# Designing a minibinder for a Streptomyces LuxR-related regulator

The target is a LuxR C-terminal-related transcriptional regulator from Streptomyces.

Target sequence: MSATTALKIPLAPRERQLLEALADGSTLAAAAEHIGLREMTAKGYLQHAKEKLGGMRRTAAAIATAYATKSITPPDLLDVEGLCISREQRVLVPLVVRGERTAEIAAAVRRPAALVSEDIRGLMAALGARNSAHLAKLAWQYRLLTREEVLAWKL

Starting binder: HSSSGDSSENEELAAEQAAIITQLRYIRPELRLLIMILNILRRNGGGGNPRIRRLLRRMRQILNRRQDALEARYMEIEARRQQ

Predicted structure:
């Protein structure tokens, strides 16, 4: 697929606001309240955003795709030199953001599932990620995801 | 002496996997510490004794290789036990 990646149908303003709030680590309920929506309405906006973003089933993957397609404003990059995660943890980041289950991740990296689970908890703690949606933003900011990598997820 | 049936071999393989996890439990905190120290040194413009930095990178490489080998052995045993 081409590196040219504008969405066929742009995100609506409410869809962008919602993704940005979720990327800050808010629950759907808190994000909905912040932007003045009932939670059921916010669920609808989130589902429509996911459809526009290539049918991503997980909010974290949708946020990463939204950054990669420039459908929401990418956050400011952070200085990676203070980041204390292992080589093995760095490899896990795209898989977690993409929404792979721990067992699937462990099989893909050929490592014991219990240790992969510990590494995921450890990288979340090291990055200060509240949830996987927040991890997507932090991963982008620390350059642990690249645009090319995220756009390839549909292939 | 004892029969070398599948049950006995499976118990030995499970014990080897448990021993591997125990060894990894020792190695992993040391790797985290080395990562933290090397990141602090890098952030400070490569400060500190160059010989010490090289030693720490060497130690990290050695522990990474041990971790990789232990995890590979664990997964090899896992495959055998699932046959």
């Amino acid at each position: 697929m081409s590196a040219t990646t504008a969405l066929k149908i742009p995100l609506a303003p409410r869809e962008r606001q919602l993704l940005e709030a979720l990327a800050d680590g808010s629950t759907l309920a808190a994000a909905a309240e912040h932007i003045g929506l009932r939670e059921m309405t916010a669920k609808g906006y989130l589902q429509h955003a996911k459809e526009k973003l290539g049918g991503m089933r997980r909010t974290a993957a949708a946020i990463a795709t939204a950054y990669a397609t420039k459908s929401i404003t990418p956050p400011d990059l952070l200085d990676v030199e203070g980041l204390c995660i292992s080589r093995e943890q760095r490899v896990l980041v795209p898989l977690v953001v993409r929404g792979e289950r721990t067992a699937e991740i462990a099989a893909a990296v050929r490592r014991p599932a219990a240790l992969v689970s510990e590494d995921i908890r450890g990288l979340m703690a090291a990055l200060g990620a509240r949830n996987s949606a927040h991890l997507a933003k932090l991963a982008w900011q620390y350059r642990l995801l690249t645009r090319e990598e995220v756009l390839a997820w549909k292939l | 002496h004892s029969s070398s049936g599948d049950s006995s071999e499976n118990e030995e393989l499970a014990a080897e996997q448990a021993a591997i996890i125990t060894q990894l439990r020792y190695i992993r905190p040391e790797l985290r510490l080395l990562i933290m120290i090397l990141n602090i040194l890098r952030r400070n413009g490569g400060g500190g004794n160059p010989r010490i930095r090289r030693l720490l990178r060497r130690m990290r490489q050695i522990l990474n290789r041990r971790q990789d080998a232990l995890e590979a052995r664990y997964m090899e045993i896992e495959a055998r036990r699932q046959q």

All structures and binding effects here come from computation, not measurement.

## The target's loops

Does combining R43K, Q67A, E71S and Y74K compromise binding? Yes, predicted binding falls below that of the template, our best design so far. The binder's Glu71 forms a salt bridge with target Arg111, and its Tyr74 rests on target Pro112, while its Arg43 and Gln67 only graze the target. Serine gives up the charge and lysine the ring, which may explain why the mutant has no reliable placement.

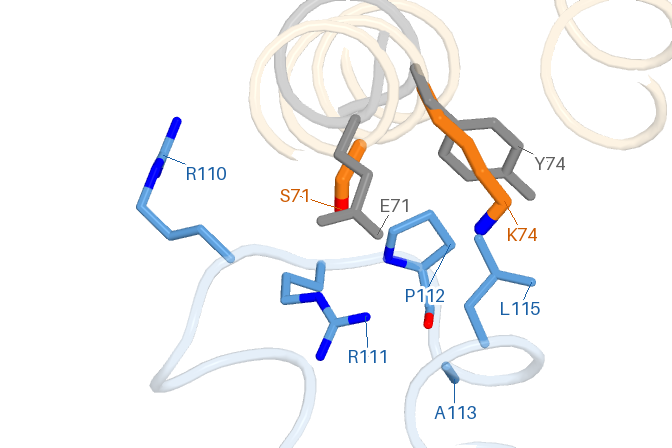
E71S and Y74K overlaid on the template's pose near target Arg111 and Pro112, with old side chains gray, new ones orange and target residues blue. Dashes in these pictures mark polar contacts in a single prediction; the text counts only contacts that most of the models share.

Do R43N, N64Q, Q67K and M75Q affect how the binder binds? They seem to: predicted binding weakens, and the pose becomes uncertain. Of these binder residues, only Met75 makes substantial contact, lying along target Arg110, Arg111 and Pro112. Polar glutamine may suit that surface less well, though the change is not tested alone.

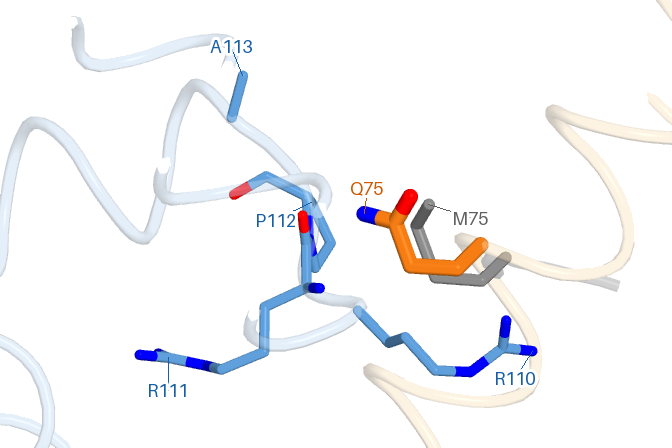
M75Q overlaid on the template's pose beside target Arg110, Arg111 and Pro112.

Does I35W strengthen the binder's hold? No, predicted binding gets weaker. Ile35, on the binder's first helix, fits against target Cys84 and Ser86. With tryptophan no dependable pose emerges, suggesting that its large, rigid ring is too bulky here.

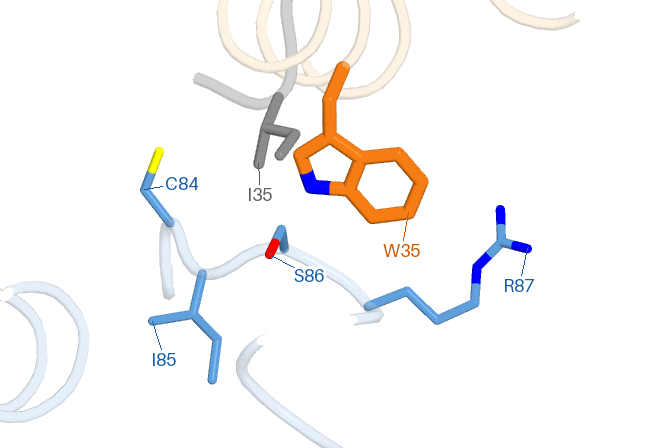
I35W beside target Cys84, Ile85 and Ser86.

Following Y74M, how does the binder compare with the template? It is predicted to bind worse, with no clear placement. Aromatic rings stack well against proline, and flexible methionine probably cannot replace the binder's Tyr74 on target Pro112.

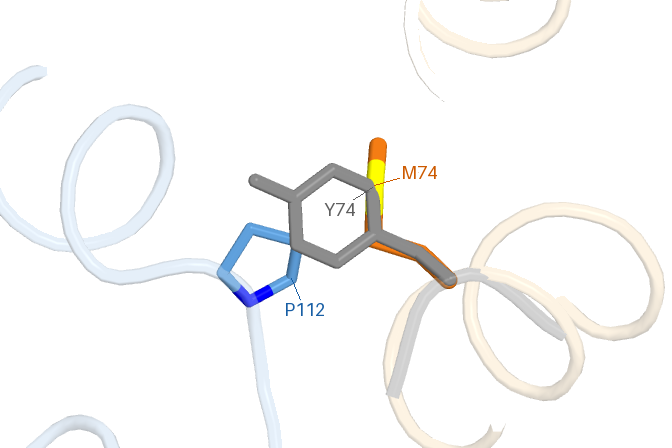
Y74M overlaid on the template's pose beside target Pro112.

## The binder's first helix

Does R28Y compromise binding? Yes, binding is predicted to suffer. The binder's Arg28 forms salt bridges with target Glu118 and Asp119, and both touches Leu115 and hydrogen-bonds to its backbone. Neutral tyrosine leaves the pose unresolved. Pairing with those acids apparently outweighs any repulsion from the target's nearby Arg111.

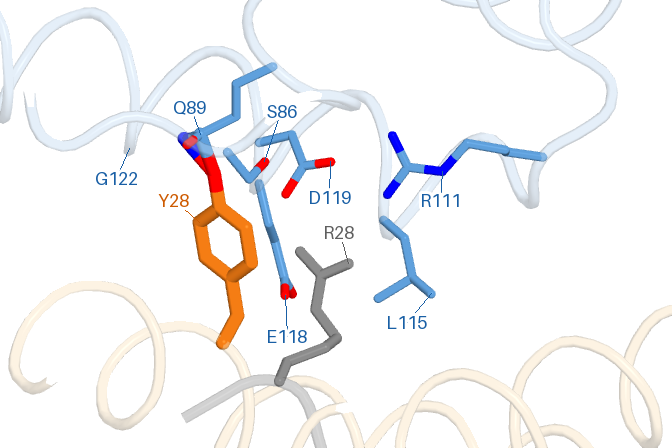
R28Y among target Arg111, Leu115, Glu118 and Asp119.

Does N39H affect binding? It seems to: predicted binding improves greatly. The binder's Asn39 hydrogen-bonds to the backbone of target Leu83, whereas histidine lies against target Gly82 and Cys84. A flat, polar ring may cover this stretch better than a small amide. This mutant becomes the template.

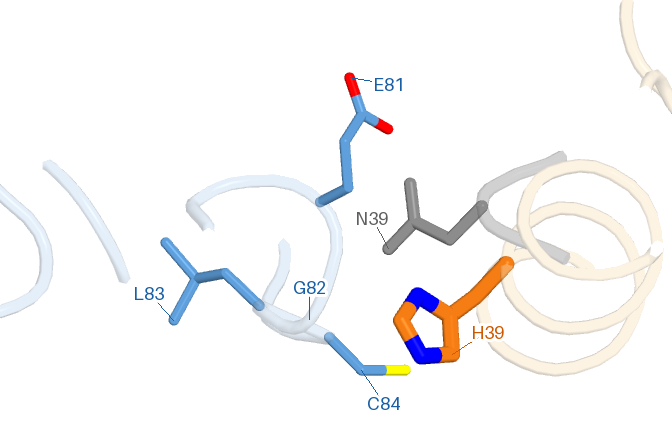
N39H beside target Glu81, Gly82, Leu83 and Cys84.

Does I21V strengthen the binder's hold? No, predicted binding gets much weaker. The binder's Ile21 touches target Leu115, but valine, one carbon shorter, makes no lasting contact. Binder Arg25 now meets Leu115, while binder Glu71 loses it and Met75 loses target Pro112. A small hydrophobic gap may thus unsettle both helices.

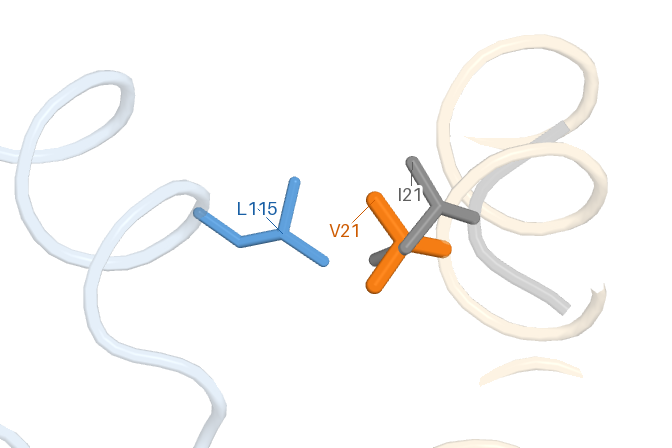
I21V beside target Leu115.

Following Q23R, M36Q, H39F and Y74H, how does the mutant compare? It is predicted to bind far worse, and cannot be placed reliably. Binder Gln23 has no steady partner, and Met36 only brushes target Cys84. Likelier causes are replacing the binder's His39 with a nonpolar ring and shrinking its ring on target Pro112, but their effects cannot be separated.

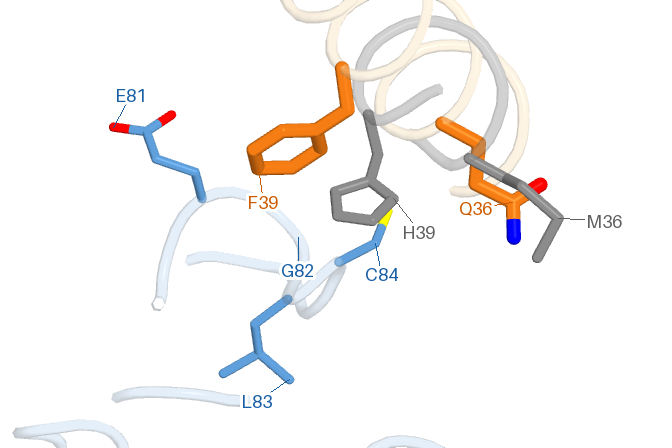
H39F and M36Q near target Glu81 to Cys84.

## The second helix and the interface margins

Does N64Q compromise binding? Yes, severely, according to the prediction. The binder's Asn64 skims target Arg87 and Glu88; the longer glutamine keeps hold of neither. Binder His39 meanwhile gains contact with target Glu81, including a hydrogen bond to its backbone. These small shifts do not explain so large a loss.

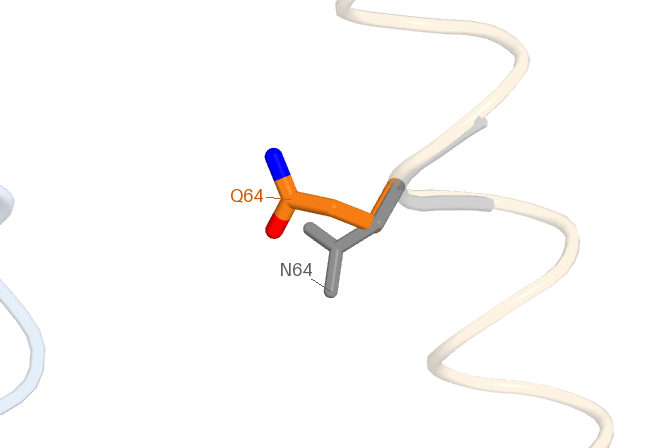
N64Q with the old binder overlaid on the new pose and no target residue close enough to draw.

Do R25K, R43E, N64R and Q67R affect binding? They seem to: predicted binding weakens sharply, leaving no trustworthy pose. The binder's Arg25 pairs with target Glu118, and lysine keeps the charge with less reach. Binder Arg43 has no steady contact, while Asn64 and Gln67 lightly touch the target's Arg87–Glu88 patch. New arginines there could repel Arg87, though no single change is isolated.

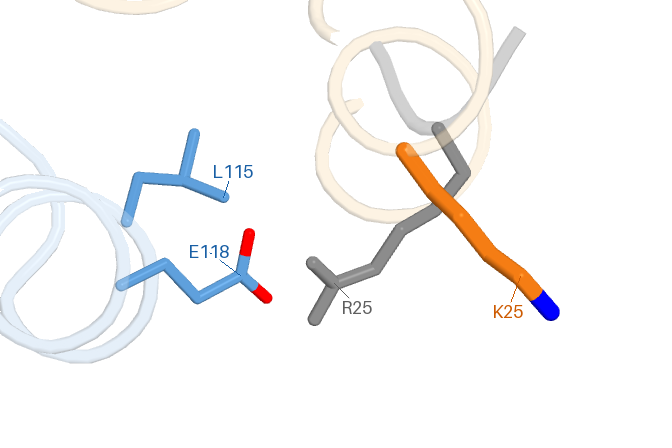
R25K overlaid on the template's pose near target Leu115 and Glu118.

Does I62V strengthen the binder's hold? No, predicted binding stays roughly where it was. Neither side chain at binder position 62 engages the target. Binder Ile21 does lose target Leu115, and Arg25 its bridge to target Glu118, so a lost contact does not always carry a cost. The template stays.

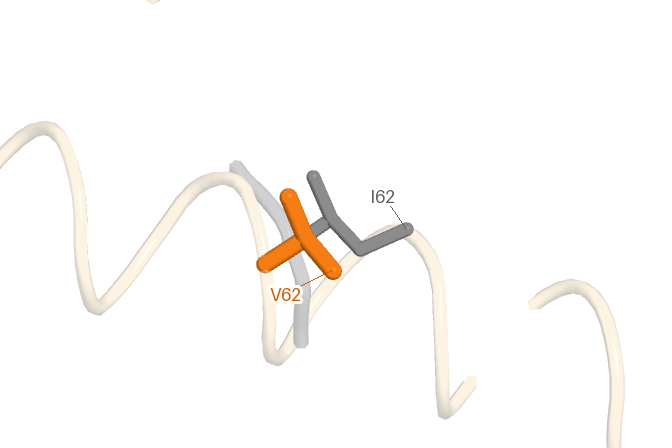
I62V, with no target residue close enough to draw.

Following E71V and M75E, how does the mutant compare? It is predicted to bind far worse, with no settled pose. Both original binder residues lie against target Arg111 and Pro112. Valine removes the salt bridge to Arg111, and glutamate puts a charge where methionine offered a nonpolar surface. Moving the acid one helical turn apparently does not compensate.

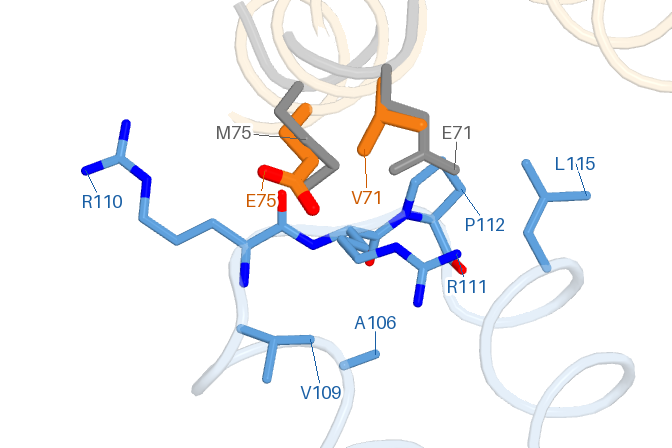
E71V and M75E overlaid on the template's pose near target Arg110, Arg111, Pro112 and Leu115.

Do R32K and R60Q compromise binding? They don't; they are predicted to strengthen it. Neither binder position steadily touches the target before or after, and binder Glu71 even loses target Leu115, so the contacts do not explain the gain. Both changes enter the template.

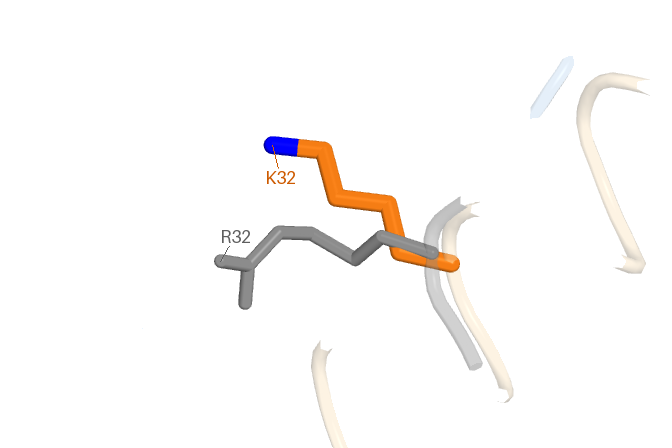
R32K, with no target residue close enough to draw.

## Around the target's Glu81–Glu88 stretch

Do H39K, R42H, Q67H and D68W affect binding? They seem to: predicted binding weakens greatly. In this template, the binder's His39 hydrogen-bonds to the backbone of target Glu81, its Arg42 pairs with Glu81's charge, its Gln67 hydrogen-bonds to Glu88, and its Asp68 pairs with Arg87. All these links disappear. Lys39 instead reaches the target's Leu83 backbone, and Trp68 leans on Glu88 and Arg111. The pose shifts, and binder Leu24 slips off target Leu115. The new contacts seem a poor trade for the polar network.

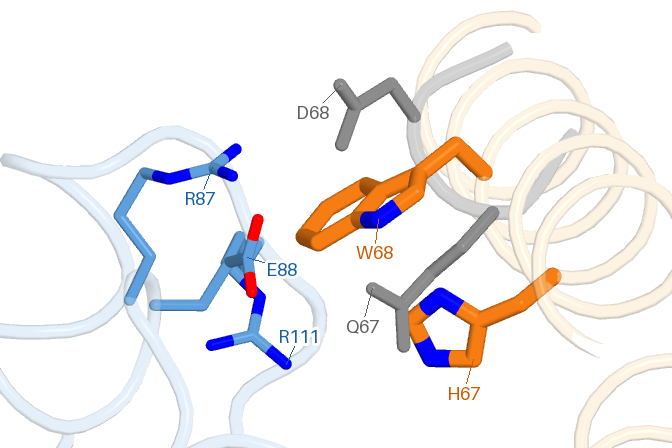
D68W and Q67H near target Arg87, Glu88 and Arg111.

Do E16R, E30Q, H39N and N64R strengthen the binder's hold? No, predicted binding gets weaker. Binder positions 16 and 30 make no steady contact. Asn39 returns to the target's Leu83 backbone, giving up Glu81, Gly82 and Cys84, which fits the earlier preference for histidine. Binder Arg64 still touches target Arg87, but now sets like charges together.

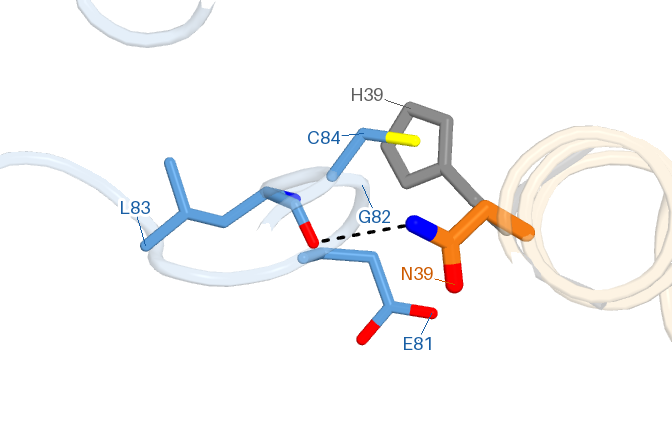
H39N beside target Glu81 to Cys84.

Following R25K, R28K, E71Y and Y74L, how does the mutant compare? It is predicted to bind far worse, and its placement is uncertain. The lysines may pair less well than the binder's arginines with target Glu118 and Asp119. The other changes remove the acid facing target Arg111 and the ring on Pro112. Any of these could contribute.

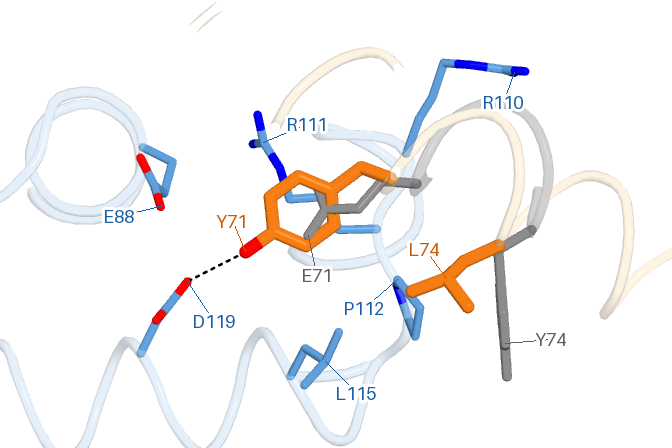
E71Y and Y74L near target Arg110, Arg111, Pro112 and Leu115.

Do P29A, I35L, P50E and N64Q compromise binding? No, they are predicted to strengthen it, and all join the template. Binder Ile35 here touches only target Ser86, whereas leucine spans Cys84, Ile85 and Ser86. Binder positions 29 and 50 stay clear of the target, though removing prolines may steady the helices. Gln64 keeps asparagine's contact with target Arg87, while binder Arg28 loses its hydrogen bond to the target's Leu115 backbone. No change earns the credit alone, and N64Q's earlier result suggests that context matters.

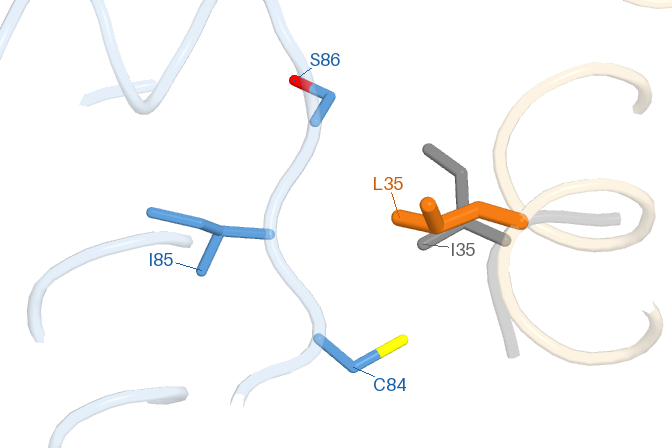
I35L beside target Cys84, Ile85 and Ser86.

Do L34I and R53I affect binding? They don't appear to in the prediction. Neither binder position holds a target contact, with old or new side chains, and the changes are not kept.

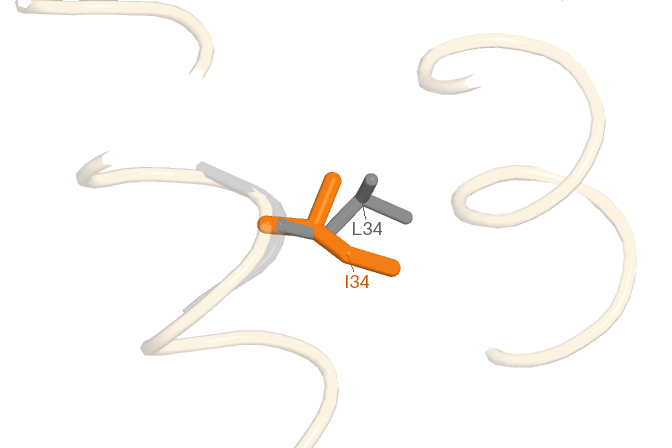
L34I, with no target residue close enough to draw.

## What this target wants

The best design carries P29A, R32K, I35L, N39H, P50E, R60Q and N64Q. It is predicted to bind far better than the starting binder, with a confidently modelled interface.

Final binder: HSSSGDSSENEELAAEQAAIITQLRYIRAELKLLLMILHILRRNGGGGNERIRRLLRRMQQILQRRQDALEARYMEIEARRQQ

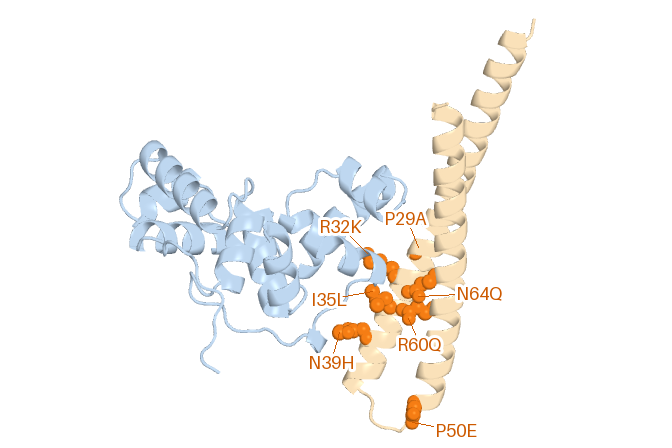
The final complex, with the target pale blue, the binder pale orange and side chains that differ from the start as orange spheres.

On the binder's first helix, the predictions favor hydrophobic Ile21 and Leu24 against target Leu115, with Arg25 and Arg28 facing target Glu118 and Asp119. Along the target's Glu81–Ser86 stretch, they favor a medium-sized aliphatic residue at binder position 35 and histidine at 39, the clearest single gain.

On the second helix, the favored design sets acidic Asp68 and Glu71 against target Arg87 and Arg111, and neutral, polar Gln64 and Gln67 beside target Arg87 and Glu88. The binder's aromatic Tyr74 and nonpolar Met75 cover target Pro112.

The predictions argue against shortening binder Ile21, putting tryptophan at 35, or giving up the charge at 28 or the tyrosine at 74. Less certainly, since the evidence comes from combined changes, they discourage arginine at 64, polar residues at 75, and removing the acids at 68 and 71.